Tuning a minibinder against a bacterial SCP2 domain

The target is an SCP2 domain-containing protein from a Solirubrobacterales bacterium, and the sequence used here may represent just one domain of it. The site is a largely helical surface where hydrophobic side chains lie among arginines and a lysine.

Target sequence: MAGGTAQFEESFARVVCNTPAERLERLMRAPLRGALLKVIFRQMPRHFDRKRGAGMNSSIRWVVTGRMDSTTDVYQLEIEDGRCRVVAGARGSAPALTITLDGVELLRLAAGCSDPMQAYFSGRVTLAGDIMVAARLSSLFRVPRASKPR

Starting binder, 81 residues: MSDEERRREAERELRRFVRRFERLQRRYEREAEEAGEEISEESLQRLIYIVTLLMQANNAIEDRDFEEVERIFRELDRALQ

Backbone model:
């Protein structure tokens, strides 16, 4: 994408990565949760690498925990022959992969200040289903970084 | 006005801005659905800008930096026009 669109994503990432975890928890339990989730998930197709997704037909269910009433928010990524779209809610039969994480971890992953492998091995992210799809996720999506060495 | 009363008032105003933002999100989603396309890049960048302002406002409220809260609320008002 053009450089003009990247400046707001960098500002978003900076705010998330510089906000203490306990404050992010409150954001994700307060009225901002829904708005933030929509922004994050609506961005995902824009970061999808169509070349690396060519020939791929899969669905990935994201289960976001951390609501005050212990219910979850669900979004699904649908990949059809390298084209990615997002839908709210569970759709159709069982997905190839289900990813479960709380809203703070989702924010930090989206902002580029949480490492997906560390999140998985530490238990902050739970995976169920096709682990090979999970292993490919970082190569399928271009994730901006909040800070990066020069 | 006490700092706690100012904080509660700022929190109420923030919730009003969140509701205005959610209406904007729903409008963009409906427009994209009717066109059979994803939300436009221009619309997404506006949403990212505003949601970042909302996070910054919440941080300023928690810091009791009411001068900064008022600055951000003015910017939110402009951005949501």
């Amino acid at each position: 994408m053009a450089g003009g669109t990247a400046q707001f994503e960098e500002s978003f990432a900076r705010v998330v990565c510089n906000t203490p975890a306990e404050r992010l928890e409150r954001l994700m339990r307060a009225p901002l949760r829904g708005a933030l989730l929509k922004v994050i998930f609506r961005q995902m197709p824009r970061h999808f690498d169509r070349k690396r997704g060519a020939g791929m037909n899969s669905s990935i269910r994201w289960v976001v925990t951390g609501r005050m009433d212990s219910t979850t928010d669900v979004y699904q990524l649908e990949i059809e022959d390298g084209r990615c779209r997002v839908v709210a809610g569970a759709r159709g039969s069982a997905p190839a992969l289900t990813i479960t994480l709380d809203g703070v971890e989702l924010l930090r992953l989206a902002a580029g200040c949480s490492d997906p492998m560390q999140a998985y091995f530490s238990g902050r992210v739970t995976l169920a289903g096709d682990i090979m799809v999970a292993a490919r996720l970082s190569s399928l999506f271009r994730v901006p970084r909040a800070s990066k060495p020069r | 006005m006490s700092d706690e009363e100012r904080r509660r008032e700022a929190e109420r105003e923030l919730r009003r801005f969140v509701r205005r933002f959610e209406r904007l999100q729903r409008r963009y989603e409906r427009e994209a659905e009717e066109a059979g396309e994803e939300i436009s890049e221009e619309s997404l960048q506006r949403l990212i800008y505003i949601v970042t302002l909302l996070m910054q406002a919440n941080n300023a409220i928690e810091d009791r930096d009411f001068e900064e809260v008022e600055r951000i609320f003015r910017e939110l008002d402009r951005a949501l026009q």

The binder meets this site mainly through its first and second helices. Each round mutates the binder and compares it with the baseline, the best design up to that point. Every structure and binding outcome here is computed, and none is measured.

Problem: What does Glu42→Pro, early in the binder's second helix, do to the complex?

Solution: Predicted binding is essentially unchanged. Neither side chain makes lasting contact with the target, and proline is often tolerated near the start of a helix. The starting design remains the baseline.

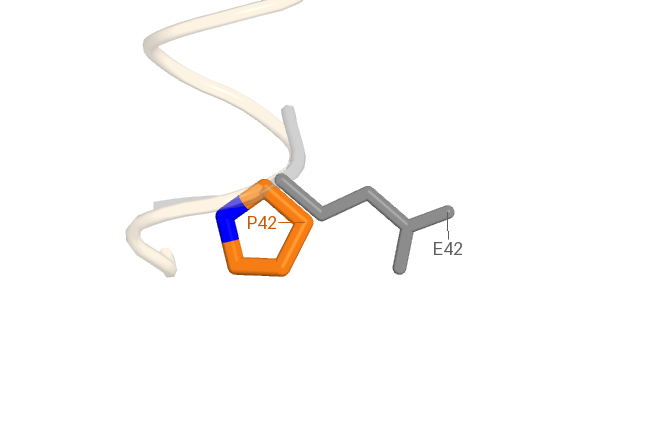
Glu42→Pro, with the old side chain in gray and the new in orange; target residues, blue in these close-ups, are too distant to appear here. The close-ups each come from a single predicted structure, whose polar contacts are dashed; the discussion ignores those that don't recur across predictions.

Problem: How does Gln45→Met, a turn further along that helix, fare?

Solution: The modelled interaction gets much weaker. Like glutamine, methionine lies against the target's Thr5 and Phe8, and it also reaches Gly4. Elsewhere, binder Val18 loses target Leu32, and binder Glu29 no longer rests against target Lys38. A polar amide may suit this spot better, though the local contacts do not explain so large a drop. Gln45 stays.

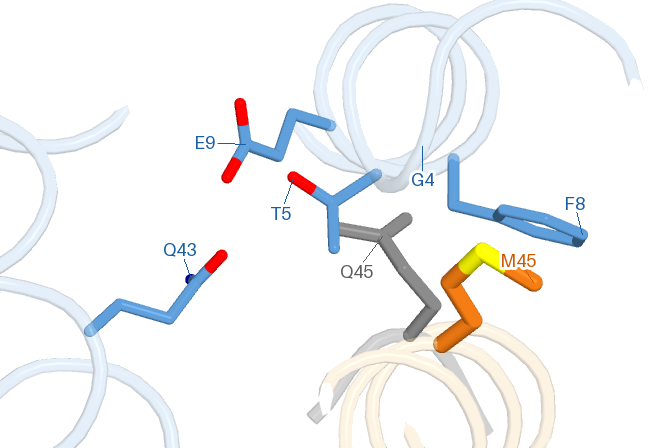
Gln45→Met beside target Gly4, Thr5, Phe8, Glu9 and Gln43.

Problem: What follows from Arg26→Ala in the binder's first helix?

Solution: The mutant scores level with the baseline. The arginine only grazes target Lys38, and alanine makes no persistent contact, so there is apparently little to lose or gain. The mutation is not kept.

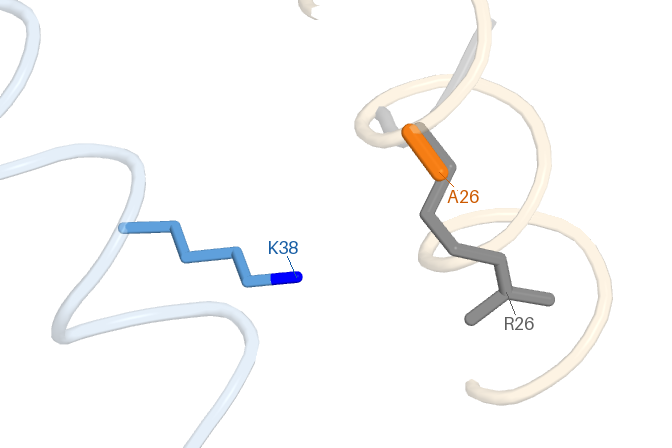
Arg26→Ala near target Lys38.

Problem: What is the effect of Glu62→Phe, toward the far end of the second helix?

Solution: It is predicted to diminish binding sharply. The glutamate forms salt bridges with target Arg23 and Arg26. Phenylalanine lies against both but cannot balance their positive charge, which probably accounts for the loss. Glu62 is retained.

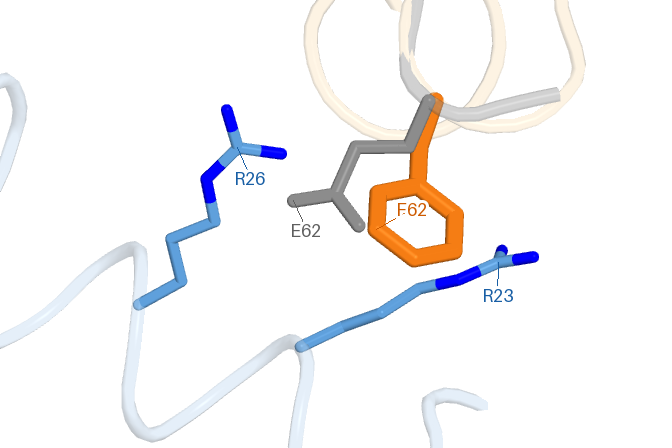
Glu62→Phe with target Arg23 and Arg26.

Problem: How does the complex respond to Glu29→Lys in the first helix?

Solution: This is expected to be a far weaker binder. Glu29 pairs with the target's positively charged Lys38 and Arg42, whereas lysine merely brushes Arg42. Binder Leu44 also loses touch with that arginine. Trading attraction for repulsion is the likely cause, and the baseline stands.

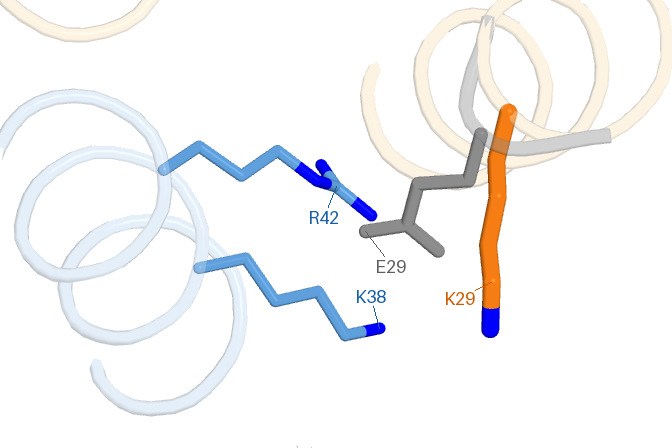
Glu29→Lys with target Lys38 and Arg42.

Problem: Back in the second helix, what comes of Glu62→Tyr?

Solution: The design scores far below the baseline. Tyrosine keeps contact with target Arg23, but the salt bridges are gone. Its hydroxyl is polar yet uncharged, which suggests that polarity alone cannot stand in for the carboxylate. The mutation is dropped.

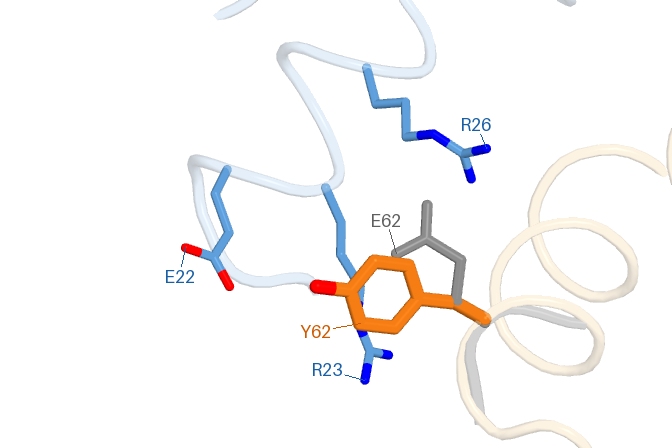
Glu62→Tyr near target Glu22, Arg23 and Arg26.

Problem: What does Val18→Leu, in the first helix, change?

Solution: The modelled interaction gets weaker. Both side chains sit against target Pro31 and Leu32, so the contacts offer no clear explanation. The longer leucine may simply fit less comfortably. Val18 stays.

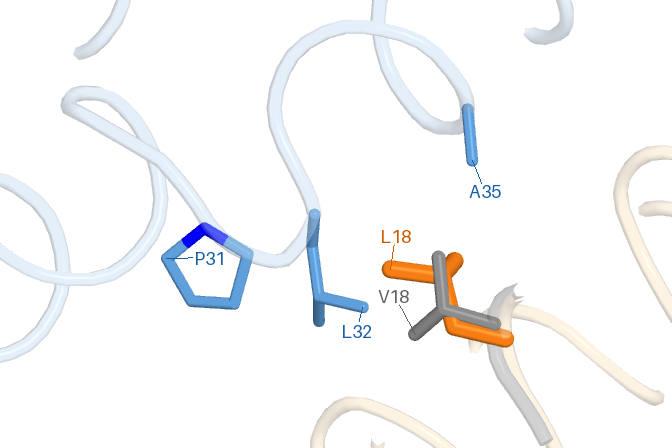
Val18→Leu beside target Pro31, Leu32 and Ala35.

Problem: How does Glu29→Trp, in the same helix, compare with the baseline?

Solution: It is predicted to destabilize the complex severely. The binder can no longer be placed with confidence, so no tryptophan contacts can be trusted. Like lysine, tryptophan removes the charge that pairs with target Lys38 and Arg42, a plausible common cause. Glu29 is kept.

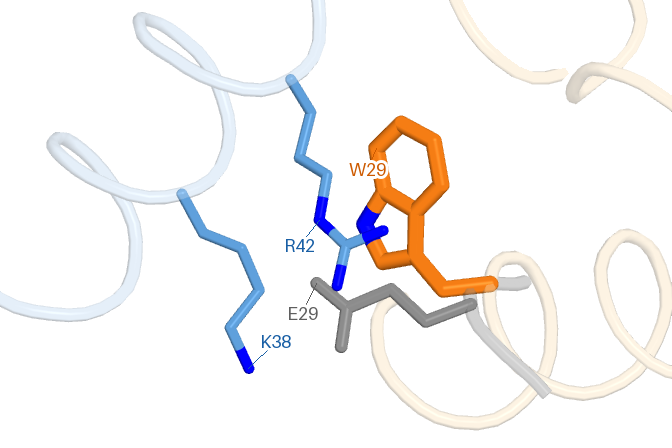
Glu29→Trp near target Lys38 and Arg42.

Problem: What happens when Ser40→Pro, in the loop before the second helix, is combined with Asn58→His within that helix?

Solution: Together they are predicted to boost binding. Serine only skims target Arg46, and proline has no stable contact. At binder position 58, asparagine touches target Leu27, while histidine extends to Arg23 and Arg26 as well. Broader coverage could help, as could a stiffer loop, but the pair cannot be separated here. Both enter the baseline.

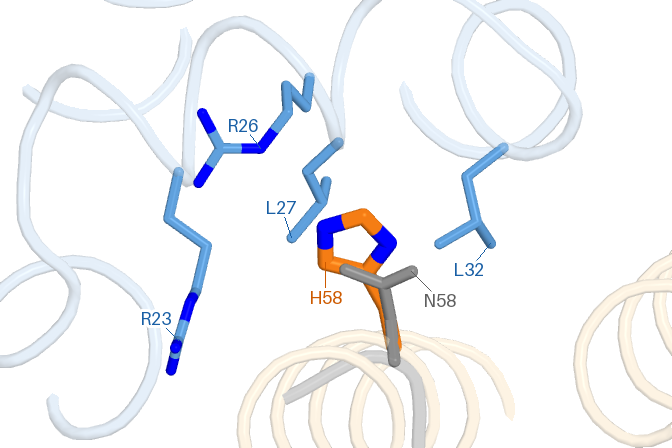
Asn58→His with target Arg23, Arg26, Leu27 and Leu32.

Problem: From this new baseline, where does His58→Trp lead?

Solution: It gives what is expected to be a stronger binder. Tryptophan keeps histidine's partners and adds target Pro31. Nearby, binder Asn59 gains a hydrogen bond to target Arg23, while binder Glu62 loses its salt bridge to Arg23 but holds the one to target Arg26. The larger ring may contribute, although these shifts leave the cause uncertain. Trp58 is carried forward.

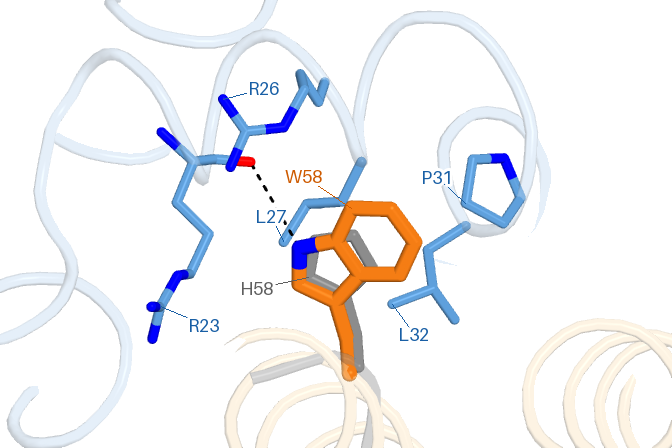
His58→Trp among target Arg23, Arg26, Leu27, Pro31 and Leu32.

Problem: What does Trp58→Ala do at the same position?

Solution: Predicted binding hardly moves. Alanine gives up the ring's contacts and only just reaches target Leu27, which binder Met55 now touches again. That may compensate in part, but the contacts do not really explain the tie. Bulk at position 58 appears dispensable, so size alone is a poor account of the previous round. The baseline keeps Trp58.

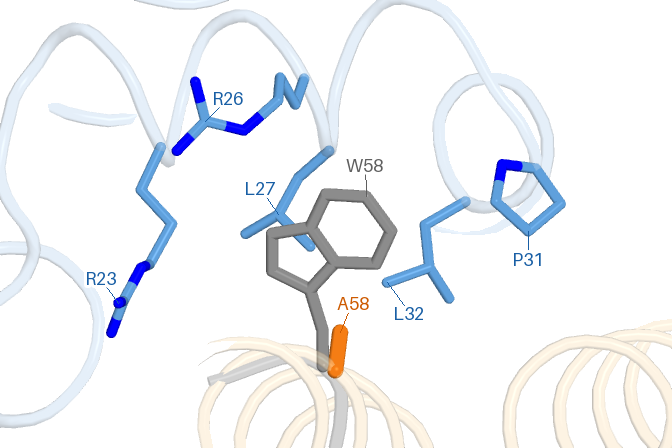
Trp58→Ala among target Arg23, Arg26, Leu27, Pro31 and Leu32.

Problem: How does Glu38→Gln, in the loop between the first two helices, turn out?

Solution: It scores about the same as the baseline. Glutamate has no regular partner on the target, and glutamine comes only fleetingly near target Pro45 and Arg46. The backbone of binder Ile39 gains a hydrogen bond to Arg46, without evident benefit. The mutation is not adopted.

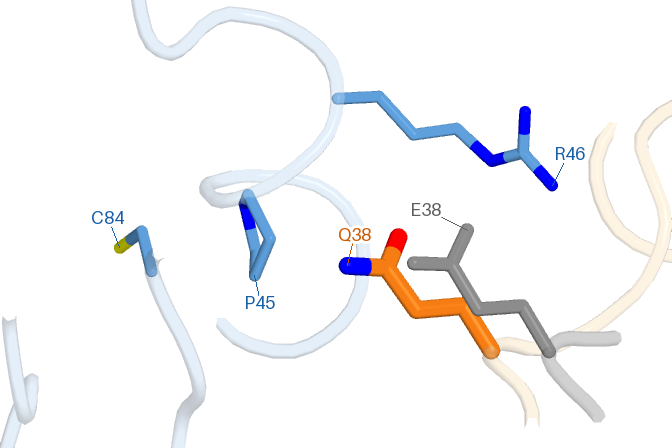
Glu38→Gln near target Pro45, Arg46 and Cys84.

Problem: What results from making Met55→Phe and Glu62→Lys together in the second helix?

Solution: The modelled interaction gets far weaker, and the binder adopts a different pose. Met55 nestles among target Phe12, Val15, Val16 and Leu36, whereas phenylalanine ends up by target Phe8, Glu9, Val39 and Gln43. Lys62 lands far from the glutamate's old partners, just within reach of target Arg46. Either a rigid ring or a reversed charge could dislodge the helix, and neither mutation is kept.

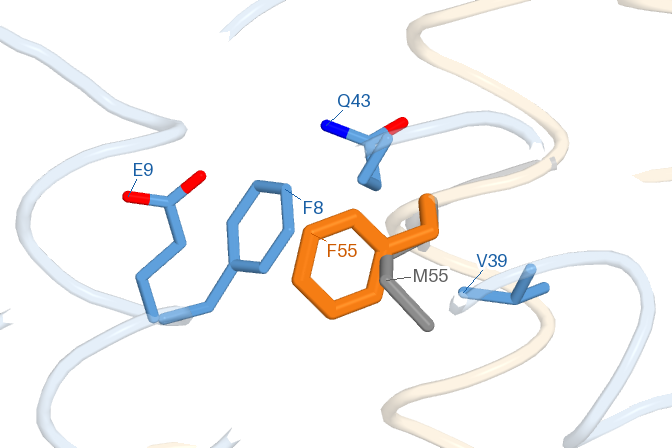
Met55→Phe with target Phe8, Glu9, Val39 and Gln43, the old binder being overlaid on the new pose.

Problem: What does Glu62→Lys do by itself?

Solution: It is predicted to diminish binding drastically, leaving no reliable placement for the binder. A positive side chain replaces the acid that faces target Arg23 and Arg26, so repulsion is a likely factor. This mutation alone is enough for a large drop, which leaves the effect of Phe55 unknown. The baseline is unchanged.

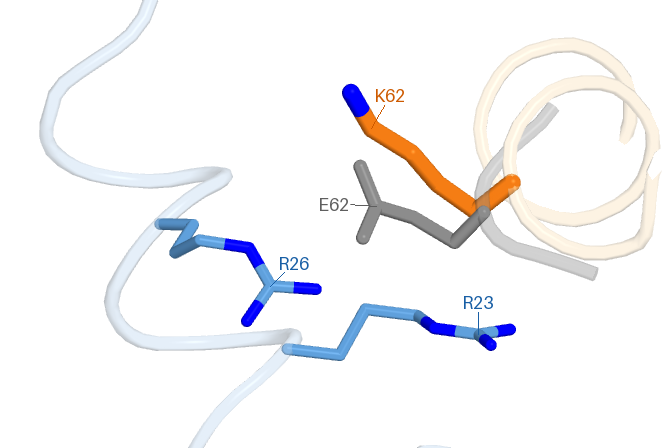
Glu62→Lys near target Arg23 and Arg26.

Problem: How do Leu54→Tyr and Glu62→Pro, both in the second helix, fare as a pair?

Solution: They are predicted to destabilize the complex greatly, and the pose shifts. Tyrosine retains leucine's contact with target Leu32 and adds Leu27. Proline still touches target Arg23 but cannot form the salt bridge to Arg26, and it may distort the helix. Binder Met55 also loses target Leu36. The drop fits the other replacements of Glu62, though tyrosine's share is unresolved. Both are discarded.

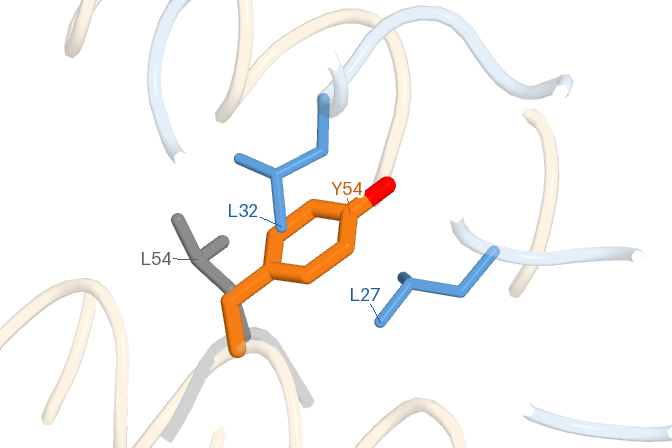
Leu54→Tyr with target Leu27 and Leu32.

Problem: What is the outcome of Ile48→Asp with Gln56→Met, again in the second helix?

Solution: The pair scores far below the baseline. Ile48 rests against target Phe8, Glu9 and Gln43. Aspartate keeps Phe8 and hydrogen-bonds to Gln43, but brings a negative charge to an aromatic surface close to Glu9. At binder position 56, methionine makes only a glancing contact with target Val15, which glutamine touches steadily. The first helix loosens too, with binder Gln25 losing its hydrogen bond to the backbone of target Ala35. The aspartate is a reasonable suspect, but it is not tested alone. Neither mutation stays.

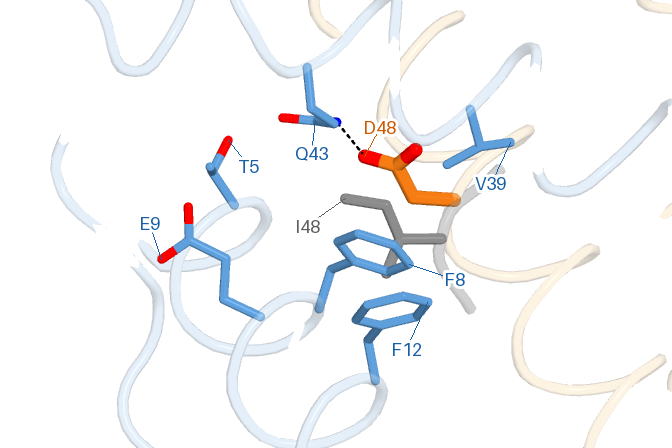
Ile48→Asp amid target Thr5, Phe8, Glu9, Phe12, Val39 and Gln43.

Problem: What does Asn59→Phe, in the second helix, do to the interface?

Solution: It is predicted to stabilize the complex. Asparagine hydrogen-bonds to target Thr19 and Arg23. Phenylalanine spreads across target Val15, Thr19, Arg23 and Leu27, with a backbone hydrogen bond to Arg23. Binder Glu62 regains its salt bridge to Arg23, and binder Trp58 exchanges target Arg23 and Pro31 for Ala30. Covering this partly hydrophobic patch seems to be worth more than the amide's hydrogen bonds. Phe59 joins the baseline.

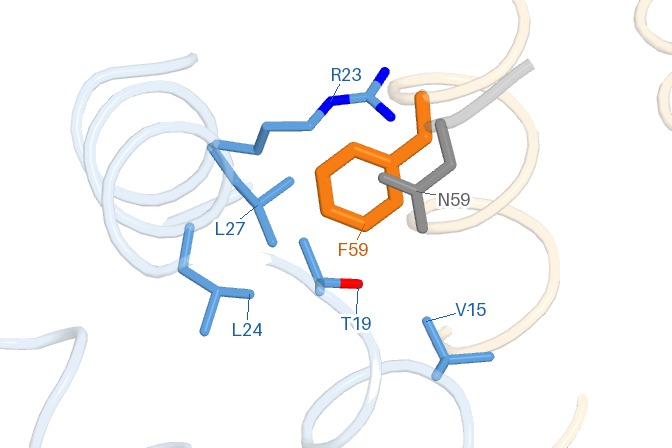
Asn59→Phe among target Val15, Thr19, Arg23, Leu24 and Leu27.

The best design overall carries Pro40, Trp58 and Phe59. It scores far above the starting binder, and its interface is predicted with confidence.

Final sequence: MSDEERRREAERELRRFVRRFERLQRRYEREAEEAGEEIPEESLQRLIYIVTLLMQAWFAIEDRDFEEVERIFRELDRALQ

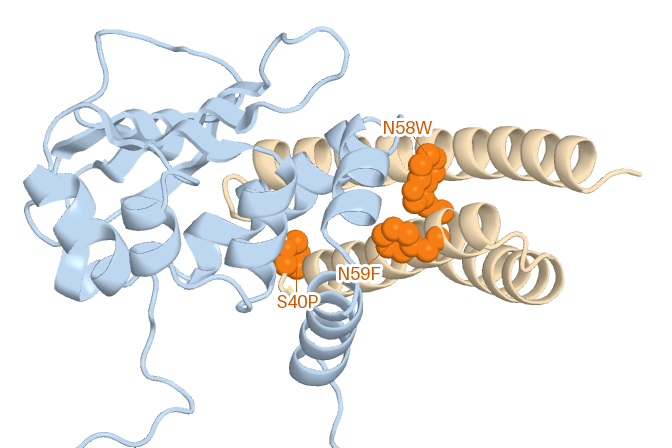
The final complex, with the target in pale blue, the binder in pale orange and the side chains that differ from the start as orange spheres.

For this target, the predictions favor a hydrophobic center flanked by acidic anchors. Binder Glu29 pairs with target Lys38 and Arg42, and binder Glu62 with target Arg23 and Arg26. Between them, binder Phe21, Ile48, Val51, Leu54 and Met55 cover a surface that includes target Phe8, Phe12, Leu32, Leu36 and Val39, although none of these binder positions is tested on its own. At binder position 59, an aromatic ring is favored over asparagine. Position 58 accepts tryptophan or alanine about equally, and the mutations tried at peripheral positions 26, 38 and 42 make little difference.

The predictions argue most consistently against replacing either acidic anchor, whether with a positive or an aromatic side chain. They also prefer valine to leucine at binder position 18 and glutamine to methionine at 45, and, more tentatively, caution against an acid at 48.